Mutating a minibinder against aspartate racemase

The target is aspartate racemase from Sporomusaceae: MITIGILGGMGPMATADLFEKIIKNTPASTDQEHLKVIVYNNPQIPSRINAIINGTESPLKELISSAKLLEKAGAEVLVMPCNTAHFWYQDIQKAVNVKLINMIENTADYVKVQKLDSTEKFMLFASVATVKTEMYQKAFLAKGLVVLTPNIEEQKIVSLAIQEAKAGRIEDNSNNKLLSEIIFKYQQMGVSAFIAGCTEIPLLFPCISGNYQLIDPTKILAQTVVNQAMKINLKSSPTDLYCNL

The starting binder is: DAAERARAREVLNDLLNMSLFDFVTFIKENDDDDDDDDDIEITQSYKVKKKGDYYYVIVNYTSSKGQSAEYRFRFPKGSGRGSYTYTKTLYPPR

Backbone model:
């Protein structure tokens, strides 16, 4: 079995969410059948969004230092529950010998395999930095998948909801109703599913009313890393078109 | 109905994950090989049928170690997650 390292703190609630999802997706009936996990919850990593948008202090030095700490502690695979931080993915990977799973590429691979419908459109809910750097758009396009992004006014609502969620306001997030309205609007325009392109968004969505399909990169990452740590190479496919549920 | 489709997809994903866990447990319990470091290749294929007030799911597994399995699930339309029944057939290597 392979030891997992979580490069976390971006934010702490998203880090806890990934750890919980790893546990819940591990086939184990005893404590000893669970995987060894090293969590480095480092909330002192400088703002990823501010560094990209406003040119403030880069998080890269702390990201590399955190990755090296996990590698030295015995992590054999790294996962980073923060979409925006993947802007520095290549720099981090070059700094360590341990494989860092690219959360965004992993999500694109998962969606491609699921074949949700070749005509399906996806709406990305993410930080303004993740949207502007086109990380999801490029990864999905490389797989033949179409990703839409909110307009300027809608992106402000998404950004405020993320900010409040990082501050711990989930049920009492002042933007939950507006997010519900955005979701409904895009469903009426033919959007099939919404991508939680910020790791705090899955925390909000139980509190957001409406009927929608959420693609949760954190859950997908948890499934991938568990399979890797257990040395399982899973090929999953539908055999019948009825899987367009 | 988008709400019903989303609920049904969540149930499907849970059933796929649960049956995978069960099949991995079966592989490990029947593994006479003492080399636990080898990768296991697993193929999961599935189909879903709607019939009446139910969804029927058939999941088939094969492993690189020769095991295979079939899981047959049924869950009602409009039900919550814990409302399914199933049968399974497990085949040891060869």
């Amino acid at each position: 079995m392979i030891t997992i390292g979580i490069l976390g703190g971006m934010g702490p609630m998203a880090t806890a969410d990934l750890f919980e999802k790893i546990i819940k997706n591990t086939p184990a009936s005893t404590d000893q059948e669970h995987l060894k996990v090293i969590v480095y919850n480092n909330p002192q990593i400088p703002s990823r969004i501010n560094a990209i948008i406003n040119g403030t202090e880069s998080p890269l030095k702390e990201l590399i230092s955190s990755a090296k700490l996990l590698e030295k502690a015995g992590a054999e695979v790294l996962v980073m529950p923060c979409n925006t931080a993947h802007f520095w993915y290549q720099d981090i990977q070059k700094a360590v010998n341990v494989k860092l799973i690219n959360m965004i590429e992993n999500t694109a691979d998962y969606v491609k395999v699921q074949k949700l419908d070749s005509t399906e459109k996806f709406m990305l809910f993410a930080s303004v930095a993740t949207v502007k750097t086109e990380m999801y758009q490029k990864a999905f396009l490389a797989k033949g998948l179409v990703v839409l992004t909110p307009n300027i006014e809608e992106q402000k609502i998404v950004s405020l909801a993320i900010q409040e969620a990082k501050a711990g306001r989930i049920e009492d997030n002042s933007n939950n109703k507006l997010l519900s309205e955005i979701i409904f609007k895009y469903q009426q325009m033919g959007v099939s599913a919404f991508i939680a392109g910020c790791t705090e968004i899955p925390l909000l969505f139980p509190c957001i009313s409406g009927n929608y399909q959420l693609i949760d990169p954190t859950k997908i990452l948890a499934q991938t890393v568990v399979n890797q740590a257990m040395k399982i190479n899973l090929k999953s496919s539908p055999t019948d078109l009825y899987c367009n549920l | 109905d988008a709400a019903e489709r989303a609920r049904a997809r969540e149930v499907l994903n849970d059933l796929l994950n649960m049956s995978l866990f069960d099949f991995v447990t079966f592989i490990k319990e029947n593994d006479d090989d003492d080399d636990d470091d080898d990768d296991i290749e697993i193929t999961q294929s599935y189909k879903v049928k709607k019939k009446g007030d139910y969804y029927y799911v058939i999941v088939n597994y094969t492993s690189s170690k020769g095991q295979s399995a079939e899981y047959r699930f049924r869950f009602p339309k409009g039900s919550g997650r814990g409302s399914y029944t199933y049968t399974k057939t497990l085949y040891p290597p060869r």

All structures and binding effects here come from computation, not measurement.

Is the V24T/E41L variant predicted to gain or lose affinity? The binder's helical Val24 rests against target Ile232, and Glu41, in its first strand, hydrogen-bonds to target Asn233.

It loses predicted affinity, and no reliable complex emerges. Threonine brings a hydroxyl to a hydrophobic contact, while leucine cannot make glutamate's hydrogen bond. Either could be responsible.

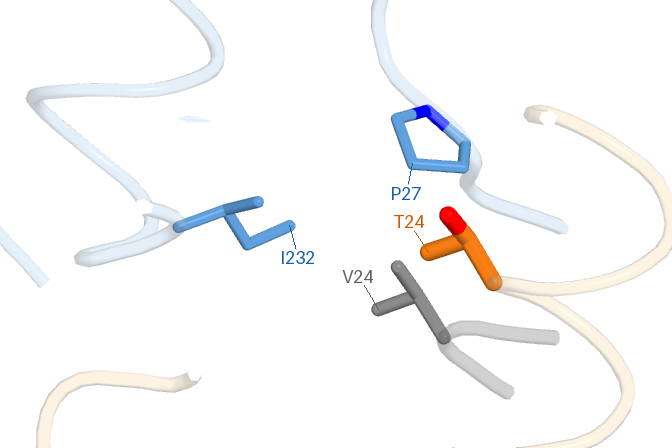
V24T near target Pro27 and Ile232, with the old side chain gray, the new one orange and target residues blue. Dashes in these pictures mark polar contacts in a single prediction; the text follows the consensus of the predictions, so the two can differ.

Would L12D/Y55W be a step backward? Binder Leu12, in the helix, and Tyr55, in the second strand, both lean on target Leu245.

Yes, modelled binding worsens and the binder's placement becomes uncertain. Aspartate is a poor partner for a leucine, which may explain the loss, though the bulkier tryptophan could contribute.

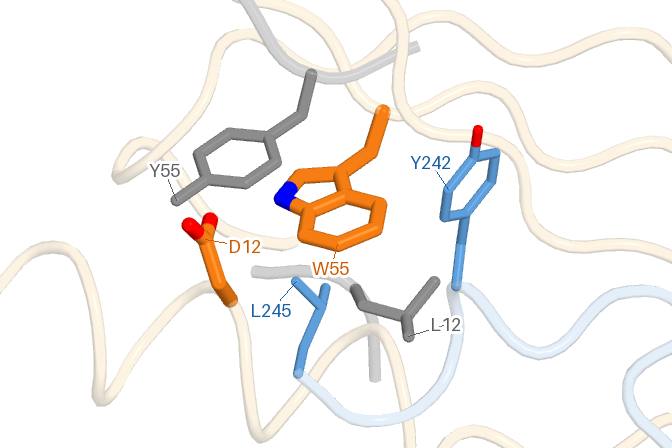
L12D/Y55W laid onto the earlier design's pose, with target Tyr242 and Leu245.

Does R5H/I40S leave predicted binding better or worse than the running best, still the starting design? The binder's helical Arg5 grazes target Asn244 and Leu245, while Ile40 pairs its backbone with target Lys231 and Asn233.

Worse, by prediction, with no dependable binding geometry. Serine retains the backbone groups but favors strands less than isoleucine does, so the pairing may loosen. Histidine's share is unknown.

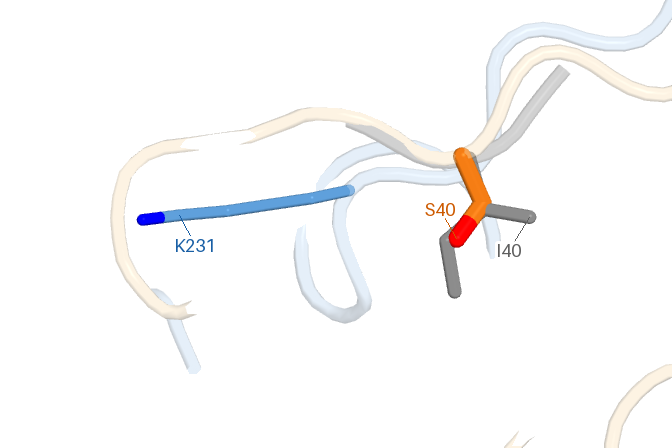
I40S beside target Lys231.

What does A2G/Q44I mean for modelled binding? Binder Ala2 has no lasting target contact. Gln44 pairs its backbone with target Lys235 and Ser237 and hydrogen-bonds to Ser236.

Reduced binding is predicted, and the complex is unresolved. Isoleucine has no polar group to offer Ser236, a plausible cost, although glycine may also fray the start of the helix.

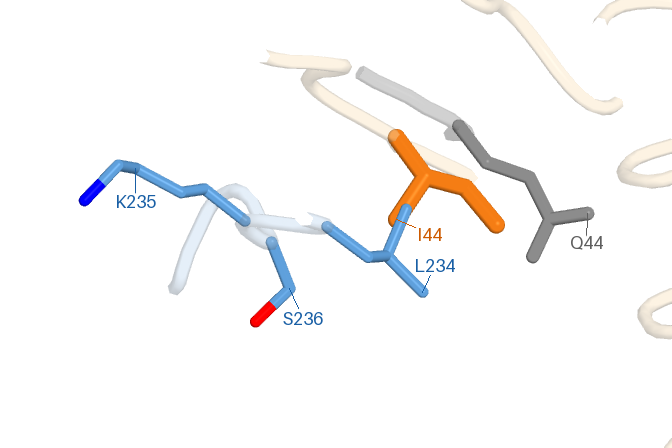
Q44I with target Leu234, Lys235 and Ser236.

Is I40Q/K50L expected to gain or lose affinity? Binder Ile40 makes backbone bonds to target Lys231 and Asn233, and Lys50, further along the strand, only brushes target Leu245.

It is expected to lose affinity, with no trustworthy pose. Like serine, glutamine lacks isoleucine's strand-favoring branch near the backbone, but the second mutation prevents a firm assignment.

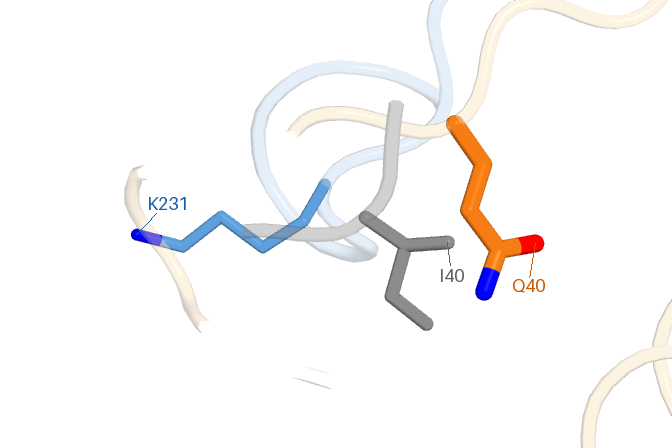
I40Q beside target Lys231.

Would I42L/Q44E set the binder back? Its Ile42 lies against target Ile232 and Leu234 and pairs backbones with Asn233 and Lys235. Its Gln44 continues the pairing and hydrogen-bonds to target Ser236.

Yes, computed binding worsens, leaving no convincing arrangement. Leucine moves a branch, and glutamate swaps a hydrogen-bond donor for a charge. That such modest changes matter suggests this stretch needs a close fit.

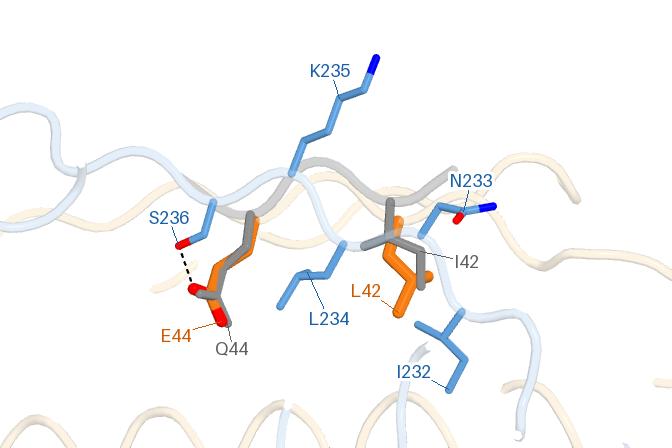
I42L/Q44E along target Ile232 to Ser236.

Is R9F predicted to bind better or worse than the running best? The binder's helical Arg9 contacts target Gln213 and Leu245 and hydrogen-bonds to the latter's backbone.

Neither; predicted binding looks about equal. Phenylalanine keeps the packing without the hydrogen bond, and binder Asp37 loses its salt bridge to target Lys231. Neither bond appears essential, and the mutation is not kept.

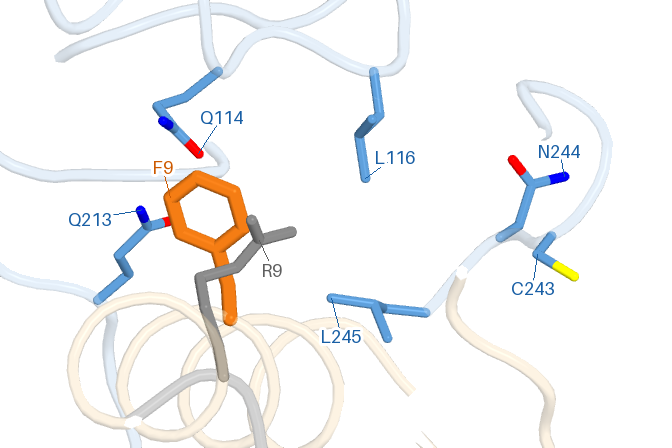
R9F among target residues including Leu116, Gln213 and Leu245.

How does A3I/I42S affect computed binding? Binder Ala3 touches target Asn211, and Ile42 nestles against target Ile232 and Leu234 within the paired strand.

Modelled binding is reduced, and the binder finds no clear position. Serine probably leaves the hydrophobic patch poorly covered, though the larger residue at position 3 might also crowd the target.

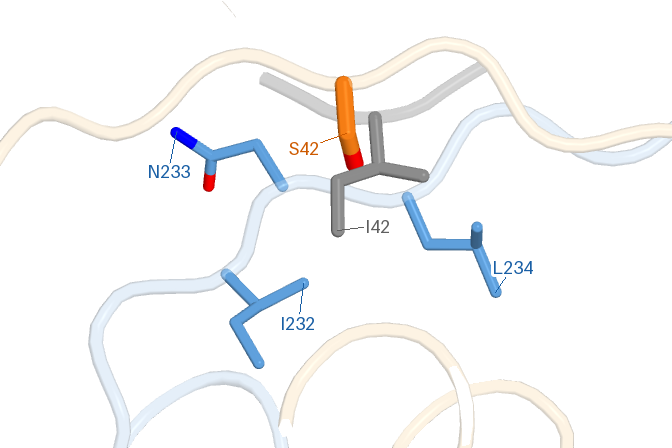
I42S laid onto the earlier design's pose, with target Ile232, Asn233 and Leu234.

Does K47I/V48A gain or lose modelled affinity? In the binder's first strand, Lys47 sits against target Asp240, and Val48 against target Cys243 and Leu245.

Predicted affinity drops, and the docking becomes unreliable. Isoleucine removes a positive charge beside an acid, while alanine shrinks a hydrophobic contact and favors strands less. Either may matter.

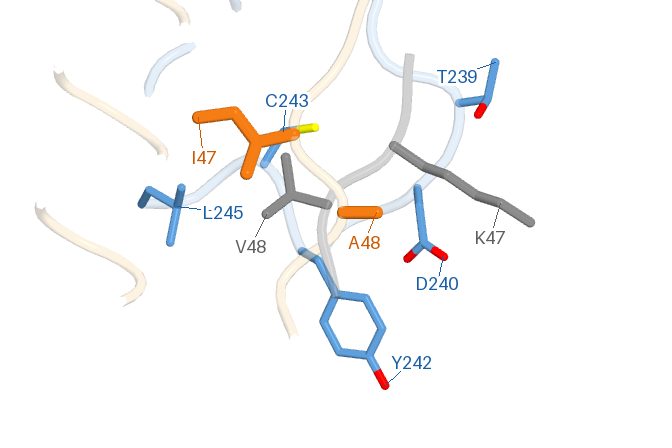
K47I/V48A laid onto the earlier design's pose, with target residues including Asp240, Cys243 and Leu245.

Would R7L/E10N be a step backward? Neither Arg7 nor Glu10, both in the binder's helix, touches the target consistently.

No, it is a large predicted step forward and becomes the running best. Asn10 hydrogen-bonds to the backbone of target Tyr212 and packs against Gln213, while Leu7 skims Asn211. Binder Ala6 now meets target Tyr212, Arg9 forms a salt bridge with target Glu120, and Asn17 switches its hydrogen bond from target Asn25 to Gln223. Replacing long charged side chains may let the helix settle against the target, with the short amide suiting exposed backbone. The credit belongs to the pair.

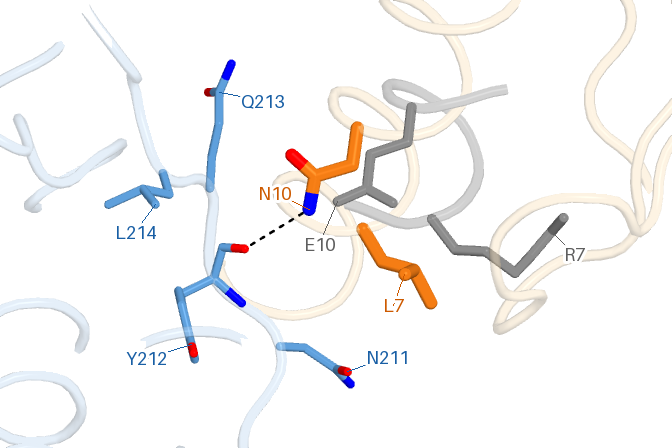
R7L/E10N with target Asn211, Tyr212, Gln213 and Leu214.

Does adding Y46W leave computed binding better or worse than this running best? Binder Tyr46 pairs its backbone with target Ser237 and Thr239 and packs against Ser237 and Pro238.

Better, by prediction, and it is carried forward. Tryptophan preserves those contacts, reaches target Leu116, and adds hydrogen bonds to Ser236 and the Ser237 backbone. Binder Arg5 also gains a salt bridge to target Asp117. The larger ring, with its NH donor, seems to suit a site that is partly hydrophobic and partly polar.

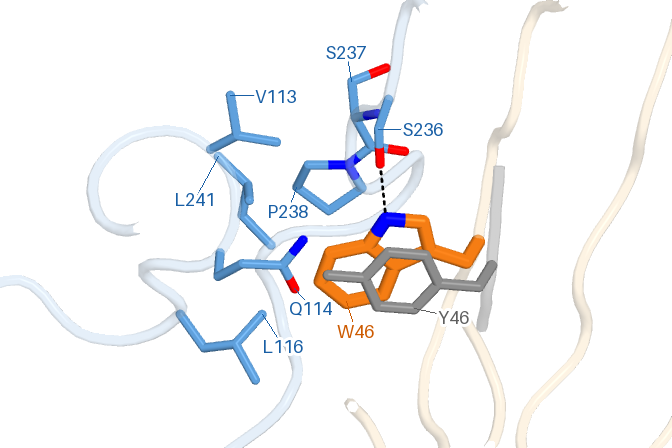
Y46W with target residues including Leu116, Ser236, Ser237 and Pro238.

What follows from I40Y/I42W? Both binder isoleucines pair with the target backbone between Lys231 and Lys235, and Ile42 also covers target Ile232 and Leu234.

Predicted binding is greatly reduced. Trp42 keeps the pairing and packing, but Tyr40 loses its backbone bonds and just grazes target Asn233. Binder Asp37 and Asp39 lose hydrogen bonds to target Lys231 and Asn233, respectively, and Phe21 shifts from target Asn25 toward Met230 and Ile232. The bulky rings, singly or together, may pry up this end of the strand.

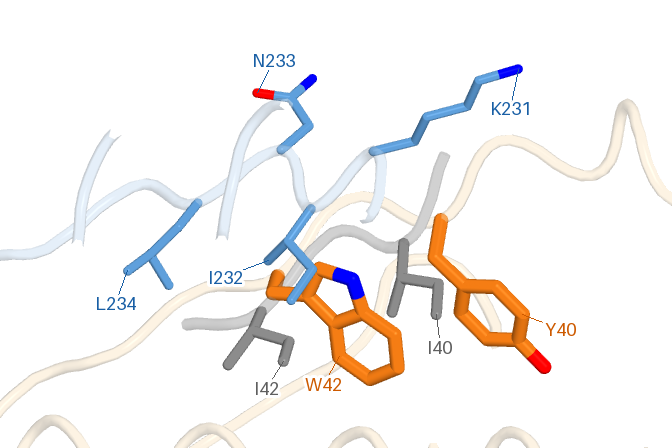
I40Y/I42W along target Lys231 to Leu234.

Is L20I predicted to gain or lose affinity? The binder's helical Leu20 rests on target Leu234.

Neither; expected affinity is about the same, so the running best stands. Isoleucine makes the same contact, suggesting that either hydrophobic shape serves. Binder Trp46 loses the hydrogen bonds it had added to target Ser236 and Ser237, without evident cost.

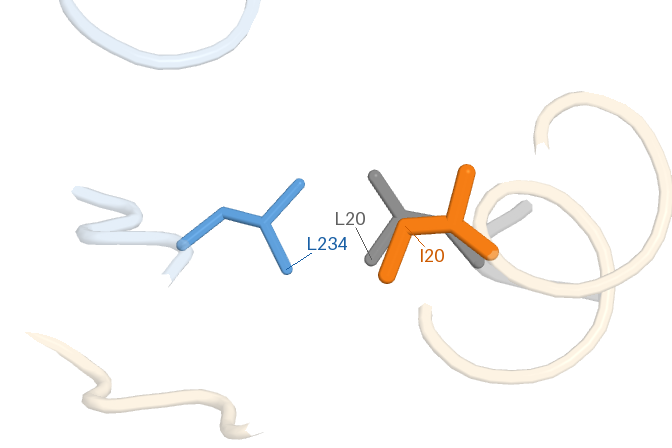
L20I beside target Leu234.

Would S45N/Y55E be a setback? Binder Ser45 lightly touches target Ser237 and Thr239, and Tyr55 lies against target Leu245.

No, the prediction is closer to standing still, and the pair is not kept. Asn45 hydrogen-bonds to target Ser237 and packs against Thr239, while Glu55 makes no stable target contact. Gain and loss may cancel, or both may matter little.

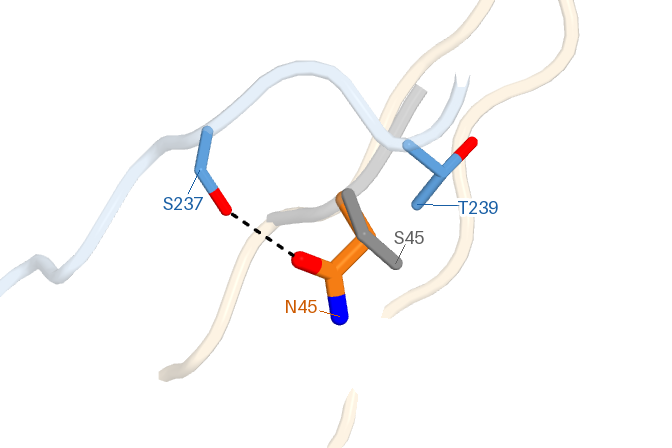
S45N with target Ser237 and Thr239.

Is R9Q/T43E expected to bind better or worse than the running best? Binder Arg9 now contacts target Leu116 and Gln213, forms a salt bridge with Glu120 and hydrogen-bonds to the Leu245 backbone. Binder Thr43 hardly touches target Lys235.

Better in the model, and it becomes the running best. Gln9 gives up arginine's polar bonds but hydrogen-bonds to the backbone of target Gln114 and Leu116, packing against Lys115, Leu116 and Gln213. Binder Ala2, Arg5 and Ala6 gain packing with target Gly190, Asp117 and Ser192, respectively. The shorter amide may seat the helix more closely. Glu43 still only grazes target Lys235, though its negative charge could help.

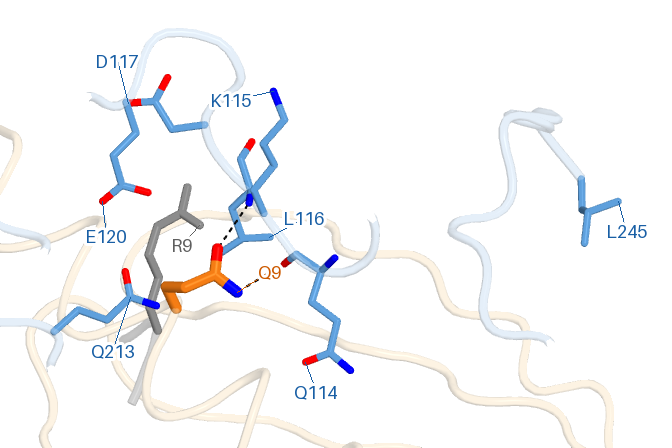
R9Q among target residues including Gln114, Lys115, Leu116, Glu120 and Gln213.

The best design overall carries R7L/R9Q/E10N/T43E/Y46W and is predicted to bind far better than the start: DAAERALAQNVLNDLLNMSLFDFVTFIKENDDDDDDDDDIEIEQSWKVKKKGDYYYVIVNYTSSKGQSAEYRFRFPKGSGRGSYTYTKTLYPPR

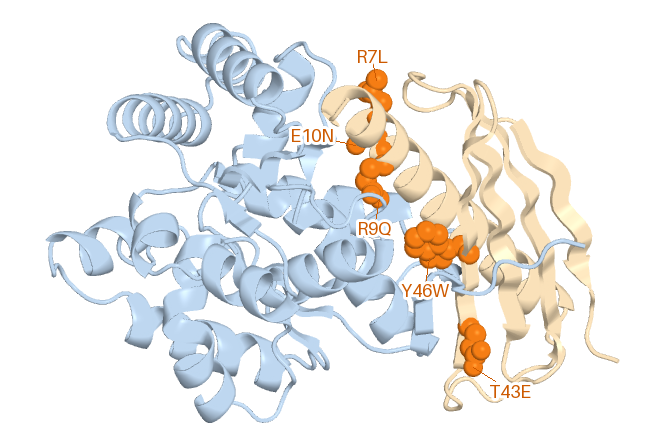
The final complex, with the target pale blue, the binder pale orange and side chains that differ from the start as orange spheres.

The predictions favor a binder that lays a strand along target Lys231 to Thr239 and a helix alongside. In the strand, they favor keeping branched, hydrophobic Ile40 and Ile42, polar Glu41 and Gln44 for target Asn233 and Ser236, and tryptophan at position 46 beside target Pro238. In the helix, they favor the neutral amides Gln9 and Asn10 facing target backbone at Gln114, Leu116 and Tyr212, with Leu7 nearby.

Hydrophobic side chains complete the modelled interface: binder Leu12 and Val48 on target Leu116, leucine or isoleucine at position 20 on target Leu234, and Phe21 and Val24 around target Pro27. The predictions discourage bulky rings at binder positions 40 and 42, polar replacements at 12, 24, 40 and 42, and trimming Val48. Each of these warnings comes from paired mutations, so the individual costs remain uncertain.